# Designing a minibinder against a bacterial UPF0175 family protein

Target, a bacterial UPF0175 family protein: MALSINIPADVETTLRLQFGASLENRAKEDLAAAWFSEGRISSRQAASLLGLSLFEAHAVLKQRGASLPMPISEVEADFASLRESRDS

Starting minibinder: SSEERRRQLERLLEYGAWLIFSGEITLDPVIDVLEAIYEDARSGRISRADAIRLVEEILRDAEGWDRFPGGREYKARVKEVAREILRRLR

Predicted starting complex, target first:
Amino acid sequence: MALSINIPADVETTLRLQFGASLENRAKEDLAAAWFSEGRISSRQAASLLGLSLFEAHAVLKQRGASLPMPISEVEADFASLRESRDS
Amino acid sequence: SSEERRRQLERLLEYGAWLIFSGEITLDPVIDVLEAIYEDARSGRISRADAIRLVEEILRDAEGWDRFPGGREYKARVKEVAREILRRLR
Repeated sequence: MALSINIPADVETTLRLQFGASLENRAKEDLAAAWFSEGRISSRQAASLLGLSLFEAHAVLKQRGASLPMPISEVEADFASLRESRDS
Repeated sequence: SSEERRRQLERLLEYGAWLIFSGEITLDPVIDVLEAIYEDARSGRISRADAIRLVEEILRDAEGWDRFPGGREYKARVKEVAREILRRLR
């Protein structure tokens, strides 16, 4: 099943003037970046959406302004917890 | 649960990969996850089959690392650790 999005003609015209043939790809990049940043999709799902490898997707997401959906300190704490459970 | 632990490992790998190439952390997150996978399999927190599957997934992801600065050297380190873990699990 494919997702289809209707965009009002005046908005589409404005975007097409800016992006031309790249509009569809840019829209996917922007959606992937937004949804990743909001924690709605994983990096692997973003890569699938974009047709890219995981690392290529990370580069595109960063270029589009994406951020991790959680603070870096929380990620570091999770790694510390992981190491402590291993040592117990 | 075993399923919860597996999901935790996958999430940490995903976020660790993001952070390595941004330079935002000093941790060695893929190696940390690999070591945790091995210990979890030995302790029974995840199944041996799941552990092997996760390590193999990491090796597949690493094939794309050569094109990034420092990626070739890091790929070699990850492959060395991953292969040793597979040897011990099998």

All structures and binding effects described here were computed, and none was measured.

## Proline 29 to glutamine and aspartate 61 to glutamate

The first mutant combined proline 29 to glutamine, in the binder's second helix, with aspartate 61 to glutamate, in its third, and ranked level with the start. Neither design could be placed reliably on the target, so the start remained the reference.

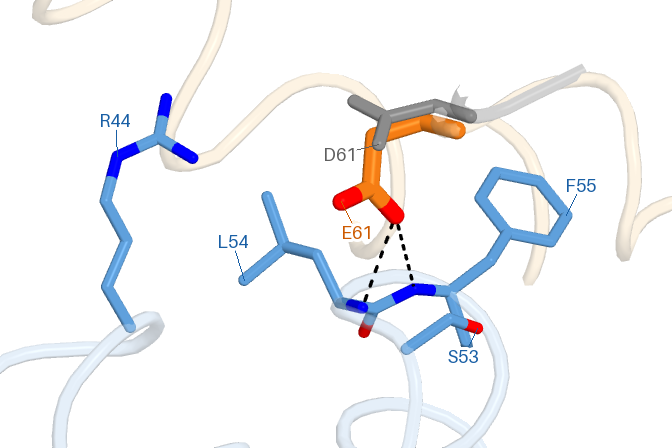
Aspartate 61 to glutamate, with the old side chain gray, the new one orange and target Arg44, Ser53, Leu54 and Phe55 blue. Each close-up shows one of several predicted models, with close polar atoms joined by dashes; the discussion ignores those that don't recur across predictions.

## Tyrosine 15 to arginine

Replacing tyrosine 15 with arginine, in the first helix, was predicted to be harmless but brought no gain. The binding arrangement stayed uncertain, and the reference was unchanged.

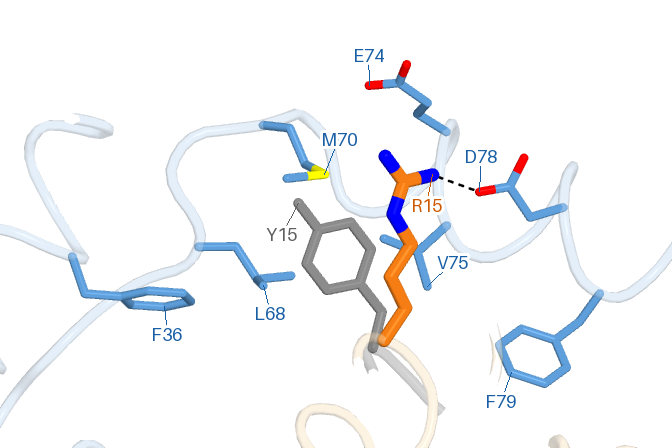
Tyrosine 15 to arginine, with target residues including Leu68, Met70, Val75 and Asp78.

## Tyrosine 15 to methionine

Tyrosine 15 to methionine also left the ranking about where it was. A flexible, nonpolar side chain settled the complex no better than a charged one had, and it was not kept.

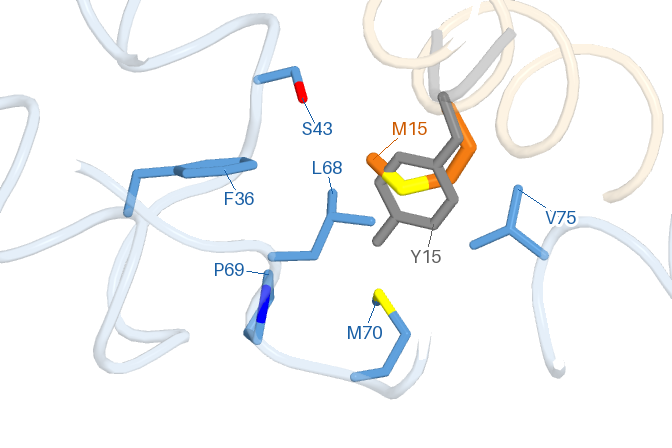
Tyrosine 15 to methionine, with target residues including Leu68, Pro69, Met70 and Val75.

## Glutamate 57 to proline

Glutamate 57 to proline, in the third helix, was predicted to boost binding greatly. A credible complex emerged, although Pro57 only grazed the target's Arg44. Proline restricts the backbone and cannot donate a helical hydrogen bond, so it may have acted by reshaping the helix. This mutant became the reference.

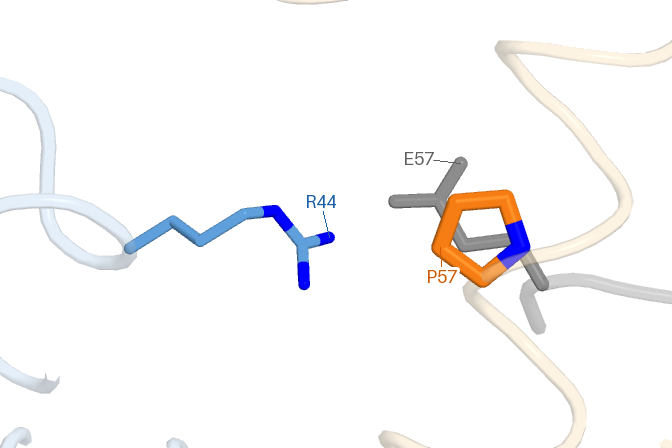
Glutamate 57 to proline, with target Arg44.

## Proline 57 to glutamine

Changing proline 57 to glutamine ranked far worse. Gln57 lay more fully against target Arg44, but binder Phe21, Asp32 and Val33 lost contacts with target His58, Arg86 and Leu82, respectively. These distant losses suggested that proline influenced how the whole binder sat, and it was retained.

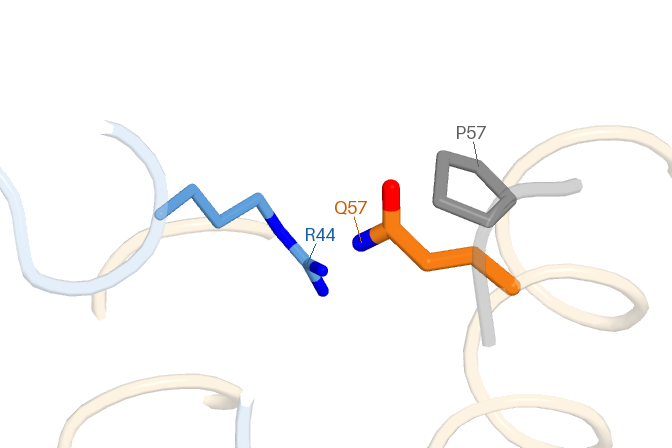
Proline 57 to glutamine, with target Arg44.

## Leucine 12 to phenylalanine and phenylalanine 68 to methionine

Together, leucine 12 to phenylalanine and phenylalanine 68 to methionine were predicted to be very damaging. Leu12, in the first helix, had rested against target Asp78 and Phe79, and Phe68, in a loop, against target Phe55. The discarded mutant had no dependable placement. Crowding at 12 or loss of aromatic packing at 68 could have been responsible.

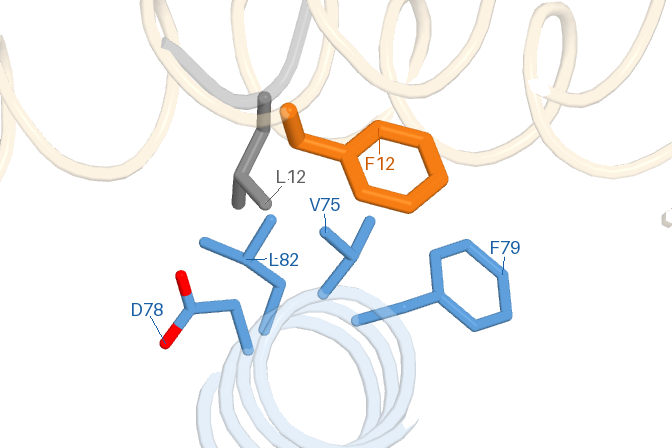
Leucine 12 to phenylalanine, with target Val75, Asp78, Phe79 and Leu82.

## Tyrosine 15 to arginine, with Pro57 present

Tyrosine 15 to arginine, now in the Pro57 background, was predicted to be helpful. Tyrosine had covered target Leu68, Pro69, Met70 and Val75. Arginine kept the contacts with Met70 and Val75 and added a salt bridge to target Asp78, plausibly because its long carbon stem could pack while its tip paired with the acid. Binder Glu10 also gained a bridge to target Arg44, though Glu14 lost hydrogen bonds to target Ser43.

This mutant became the reference. A replacement that had made no difference earlier apparently needed a settled complex to show its value.

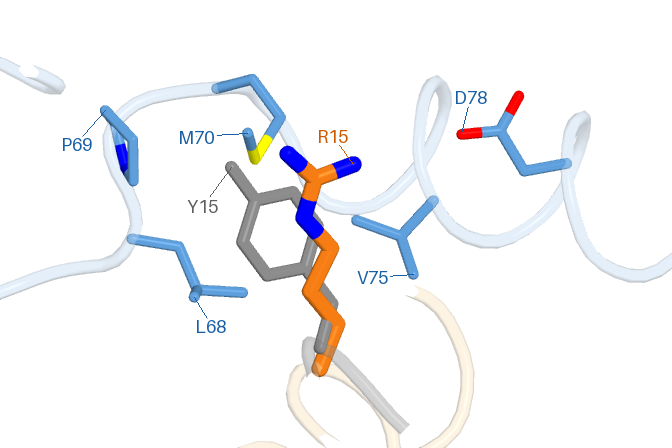
Tyrosine 15 to arginine, with target Leu68, Pro69, Met70, Val75 and Asp78.

## Phenylalanine 21 to proline

Predicted binding diminished sharply with phenylalanine 21 to proline, in the first helix. The aromatic ring had lain against target Phe55, Ala59 and Lys62, whereas proline only brushed Phe55 and Lys62. Its short reach, or distortion of the helix, probably contributed. The replacement was dropped.

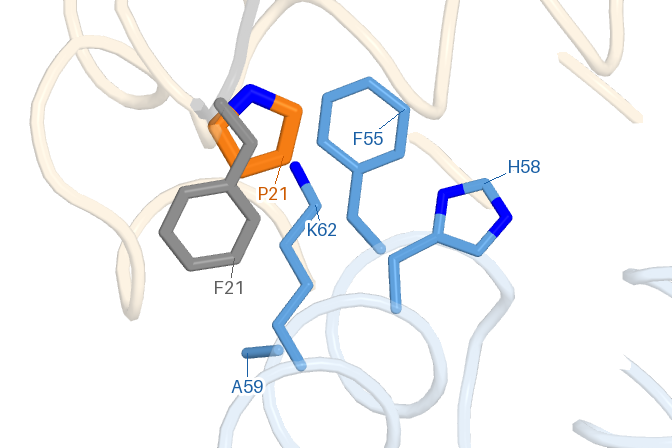
Phenylalanine 21 to proline, with target Phe55, His58, Ala59 and Lys62.

## Proline 57 to glutamine, with Arg15 present

Proline 57 to glutamine ranked worse in the Arg15 background too. Pro57 had no lasting contact with the target here, while glutamine leaned on target Arg44, and binder Glu10 lost its bridge to that arginine. Proline stayed, its advantage again appearing indirect.

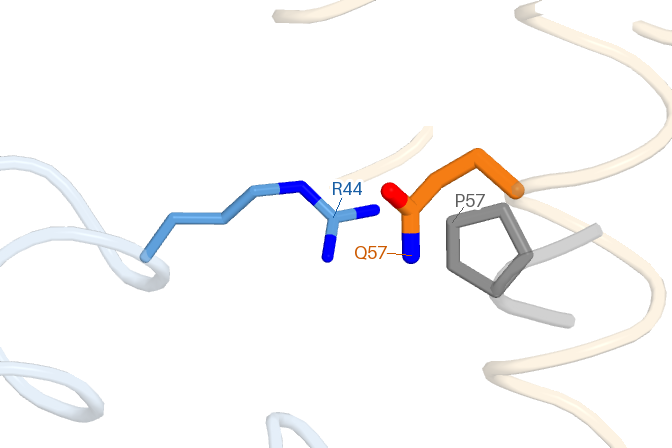
Proline 57 to glutamine, with target Arg44.

## Glutamine 8 to glutamate

Glutamine 8 to glutamate, in the first helix, was predicted to be very harmful and was rejected. Glutamine had only skimmed target Leu82, and glutamate made no consistent contact. Binder Leu9, Leu19 and Glu24 lost their packing on target Leu82, Leu68 and Ile72, respectively. The small local change did not explain so large a penalty.

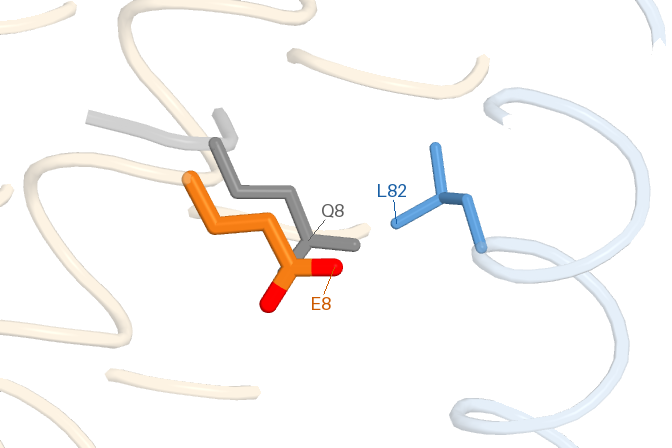
Glutamine 8 to glutamate, with target Leu82.

## Glutamate 10 to aspartate

The mutant with glutamate 10 to aspartate, also in the first helix, ranked far below the reference and was discarded. Both acids formed a salt bridge with target Arg44, but binder Trp18 lost its packing and backbone hydrogen bond with target Lys62. The shorter acid, which is less suited to helices, may have shifted the helix while preserving the bridge.

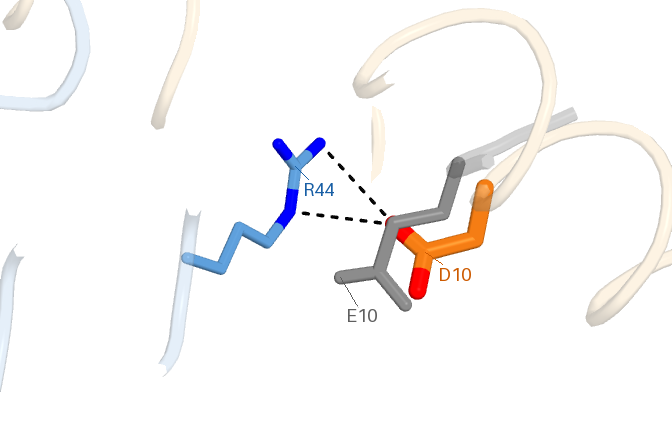
Glutamate 10 to aspartate, with target Arg44.

## Arginine 5 to tyrosine and proline 29 to leucine

Pairing arginine 5 to tyrosine with proline 29 to leucine was predicted to diminish binding. Position 5, early in the first helix, switched its hydrogen bond from target Ser85 to Arg86, while leucine touched target Phe79 as proline had. Binder Asp32 and Glu35 lost their bridges to Arg86, though Asp40 gained one, and binder Arg45 came close to that like charge. This rearrangement may have been costly, but neither replacement could be singled out, and both were dropped.

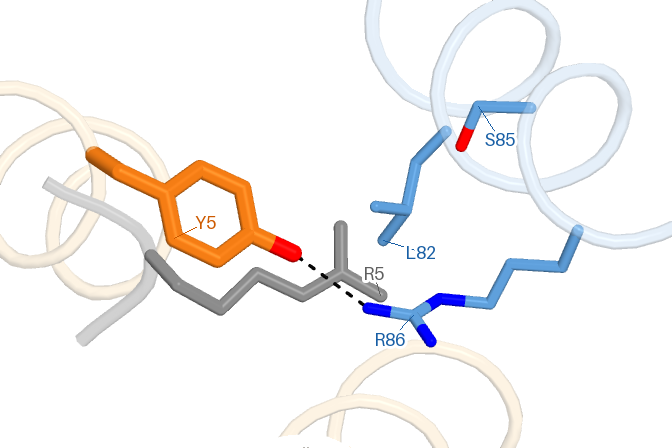
Arginine 5 to tyrosine, with target Leu82, Ser85 and Arg86.

## Glutamate 14 to arginine and tryptophan 18 to glutamate

Glutamate 14 to arginine with tryptophan 18 to glutamate, both in the first helix, ranked far worse. Glu14 had bridged to target Arg44, and Trp18 had nestled among target Phe36, His58, Leu61, Lys62, Ala66, Ser67 and Leu68. The rejected mutant had no reliable position. Either repulsion from Arg44 or a charge in the tryptophan's largely nonpolar pocket could have explained this.

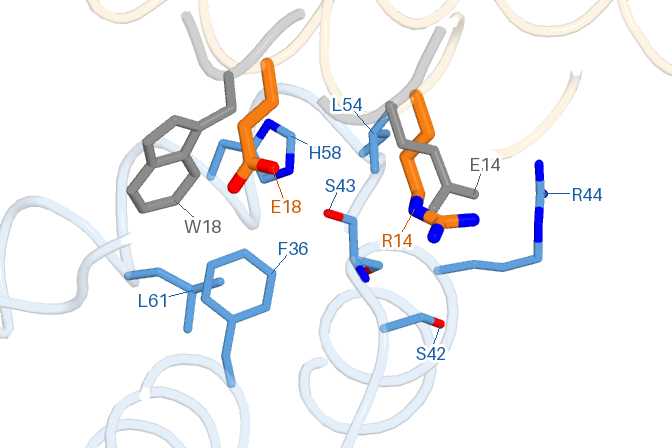
Tryptophan 18 to glutamate and glutamate 14 to arginine, laid onto the earlier design's pose, with target residues including Phe36, Arg44, His58 and Leu61.

## Arginine 15 to histidine

Arginine 15 to histidine was predicted to be harmful. Histidine packed against target Leu68, Met70 and Val75 but, like tyrosine, made no salt bridge to Asp78. Being shorter and mostly neutral, it was probably a poorer partner for that acid. Arginine remained.

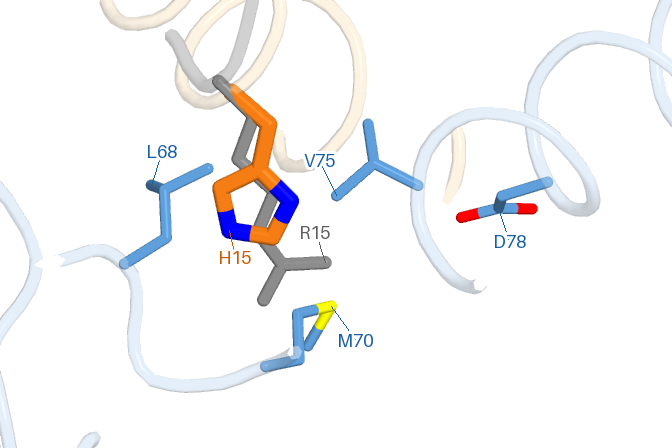
Arginine 15 to histidine, with target Leu68, Met70, Val75 and Asp78.

## Phenylalanine 21 to glutamate and aspartate 28 to glutamate

Combining phenylalanine 21 to glutamate with aspartate 28 to glutamate was predicted to be highly advantageous. Glu21 gave up target Ala59 and Lys62, stayed against Phe55 and hydrogen-bonded to His58, showing that an aromatic ring was not essential here. Position 28, in the second helix, had no persistent target contact in either form. Binder Asp61 also took over from Glu10 in bridging to target Arg44, although the His15 mutant had made that swap and ranked worse.

The His58 hydrogen bond was a plausible source of the gain, but neither replacement was tested alone. Both entered the new reference.

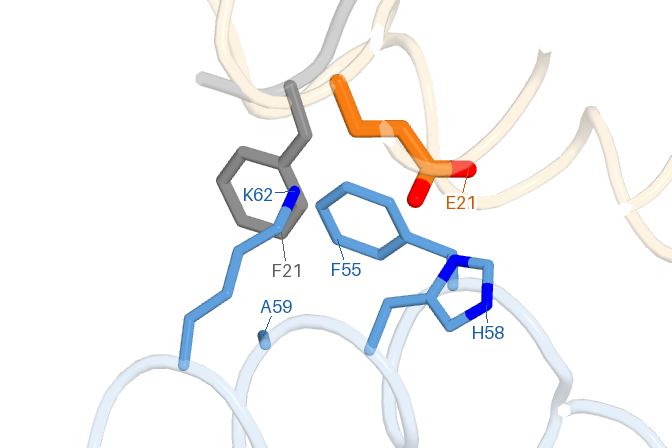
Phenylalanine 21 to glutamate, with target Phe55, His58, Ala59 and Lys62.

## Tryptophan 18 to arginine and isoleucine 25 to glycine

Tryptophan 18 to arginine plus isoleucine 25 to glycine was predicted to be severely damaging, and neither was kept. The tryptophan's pocket contacts and the packing of loop residue Ile25 on target Phe79 gave way to an uncertain complex. Both charged substitutes for Trp18 had now fared badly, suggesting a need for its large ring, though each came with another replacement.

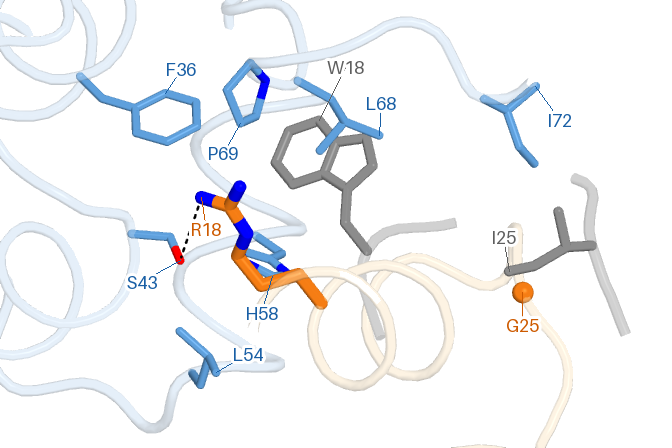
Tryptophan 18 to arginine and isoleucine 25 to glycine, with target residues including Phe36, His58, Leu68 and Ile72.

## Glutamate 35 to proline and aspartate 61 to serine

A mutant carrying glutamate 35 to proline and aspartate 61 to serine ranked worse and was set aside. Glu35, in the second helix, had bridged to target Arg86, which proline hardly reached. Asp61 had bridged to target Arg44 and packed on Leu54, whereas serine only brushed Leu54 and Phe55. Binder Asp32 also lost its Arg86 bridge. Lost charge pairing or a disturbed helix could have contributed.

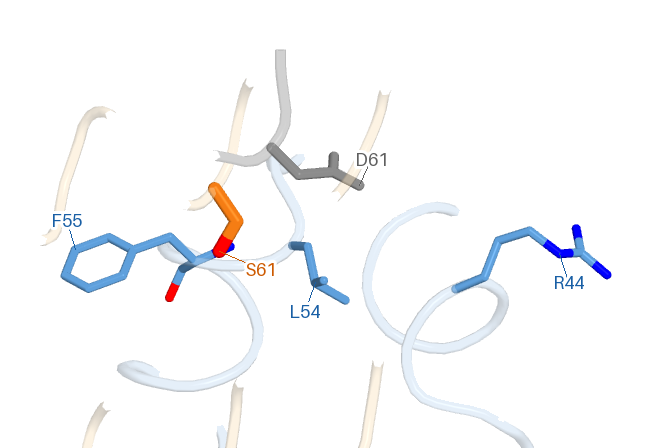
Aspartate 61 to serine, with target Arg44, Leu54 and Phe55.

## Glutamate 35 to serine

Glutamate 35 to serine was predicted to be tolerated, with about the same ranking. Serine gave up the bridge to target Arg86, perhaps cheaply because other binder acids lay nearby. The preceding penalty therefore more likely arose from proline itself or from losing Asp61. The reference kept Glu35.

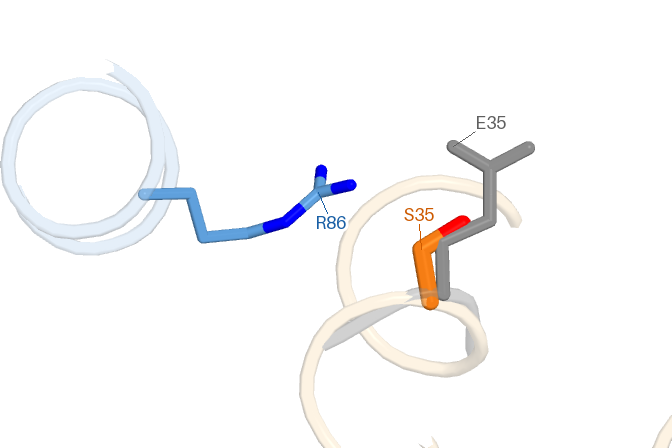
Glutamate 35 to serine, with target Arg86.

## The best design

The best design carried tyrosine 15 to arginine, phenylalanine 21 to glutamate, aspartate 28 to glutamate and glutamate 57 to proline. It ranked far better than the start and had a confidently predicted interface.

Final sequence: SSEERRRQLERLLERGAWLIESGEITLEPVIDVLEAIYEDARSGRISRADAIRLVEPILRDAEGWDRFPGGREYKARVKEVAREILRRLR

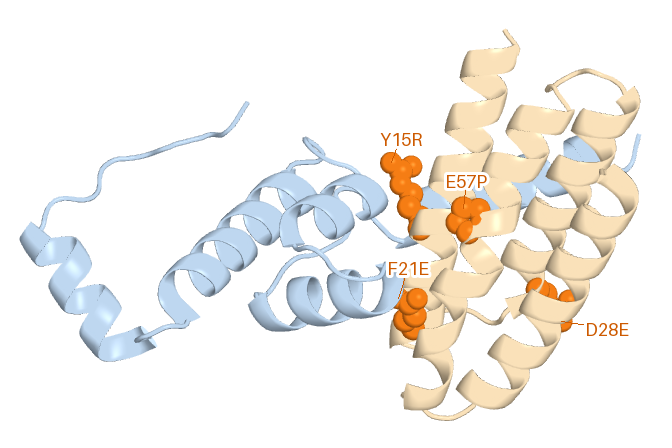
The whole final complex, with the target pale blue, the binder pale orange and side chains that differ from the start as orange spheres.

## What the target wants from a binder

The predictions favored a nonpolar center, supplied largely by the binder's first helix. Trp18 filled the pocket around target Phe36, His58, Leu61 and Leu68, and Leu19 met target Leu68, Ile72 and Val75. Binder Leu9, Leu12, Ile25, Pro29 and Val33 covered target Phe79 and Leu82, while binder Phe68 lay against target Phe55.

Around this center, they favored long polar side chains that could also pack. Arginine was preferred at 15, beside target Met70 and Val75, although its bridge to Asp78 was absent from the final model. Glutamate at 21, alongside Glu28, suited target Phe55 and His58. Acids faced the target's arginines, with binder Asp61 at Arg44, Asp32 at Arg83 and Arg86, and Glu39 and the dispensable Glu35 at Arg86.

Proline was favored at 57 despite making little or no contact, but disfavored at 21. The predictions also argued against glutamate at 8, aspartate at 10 and, on the evidence of paired replacements only, a charge at 18 or reduced nonpolar bulk at 25.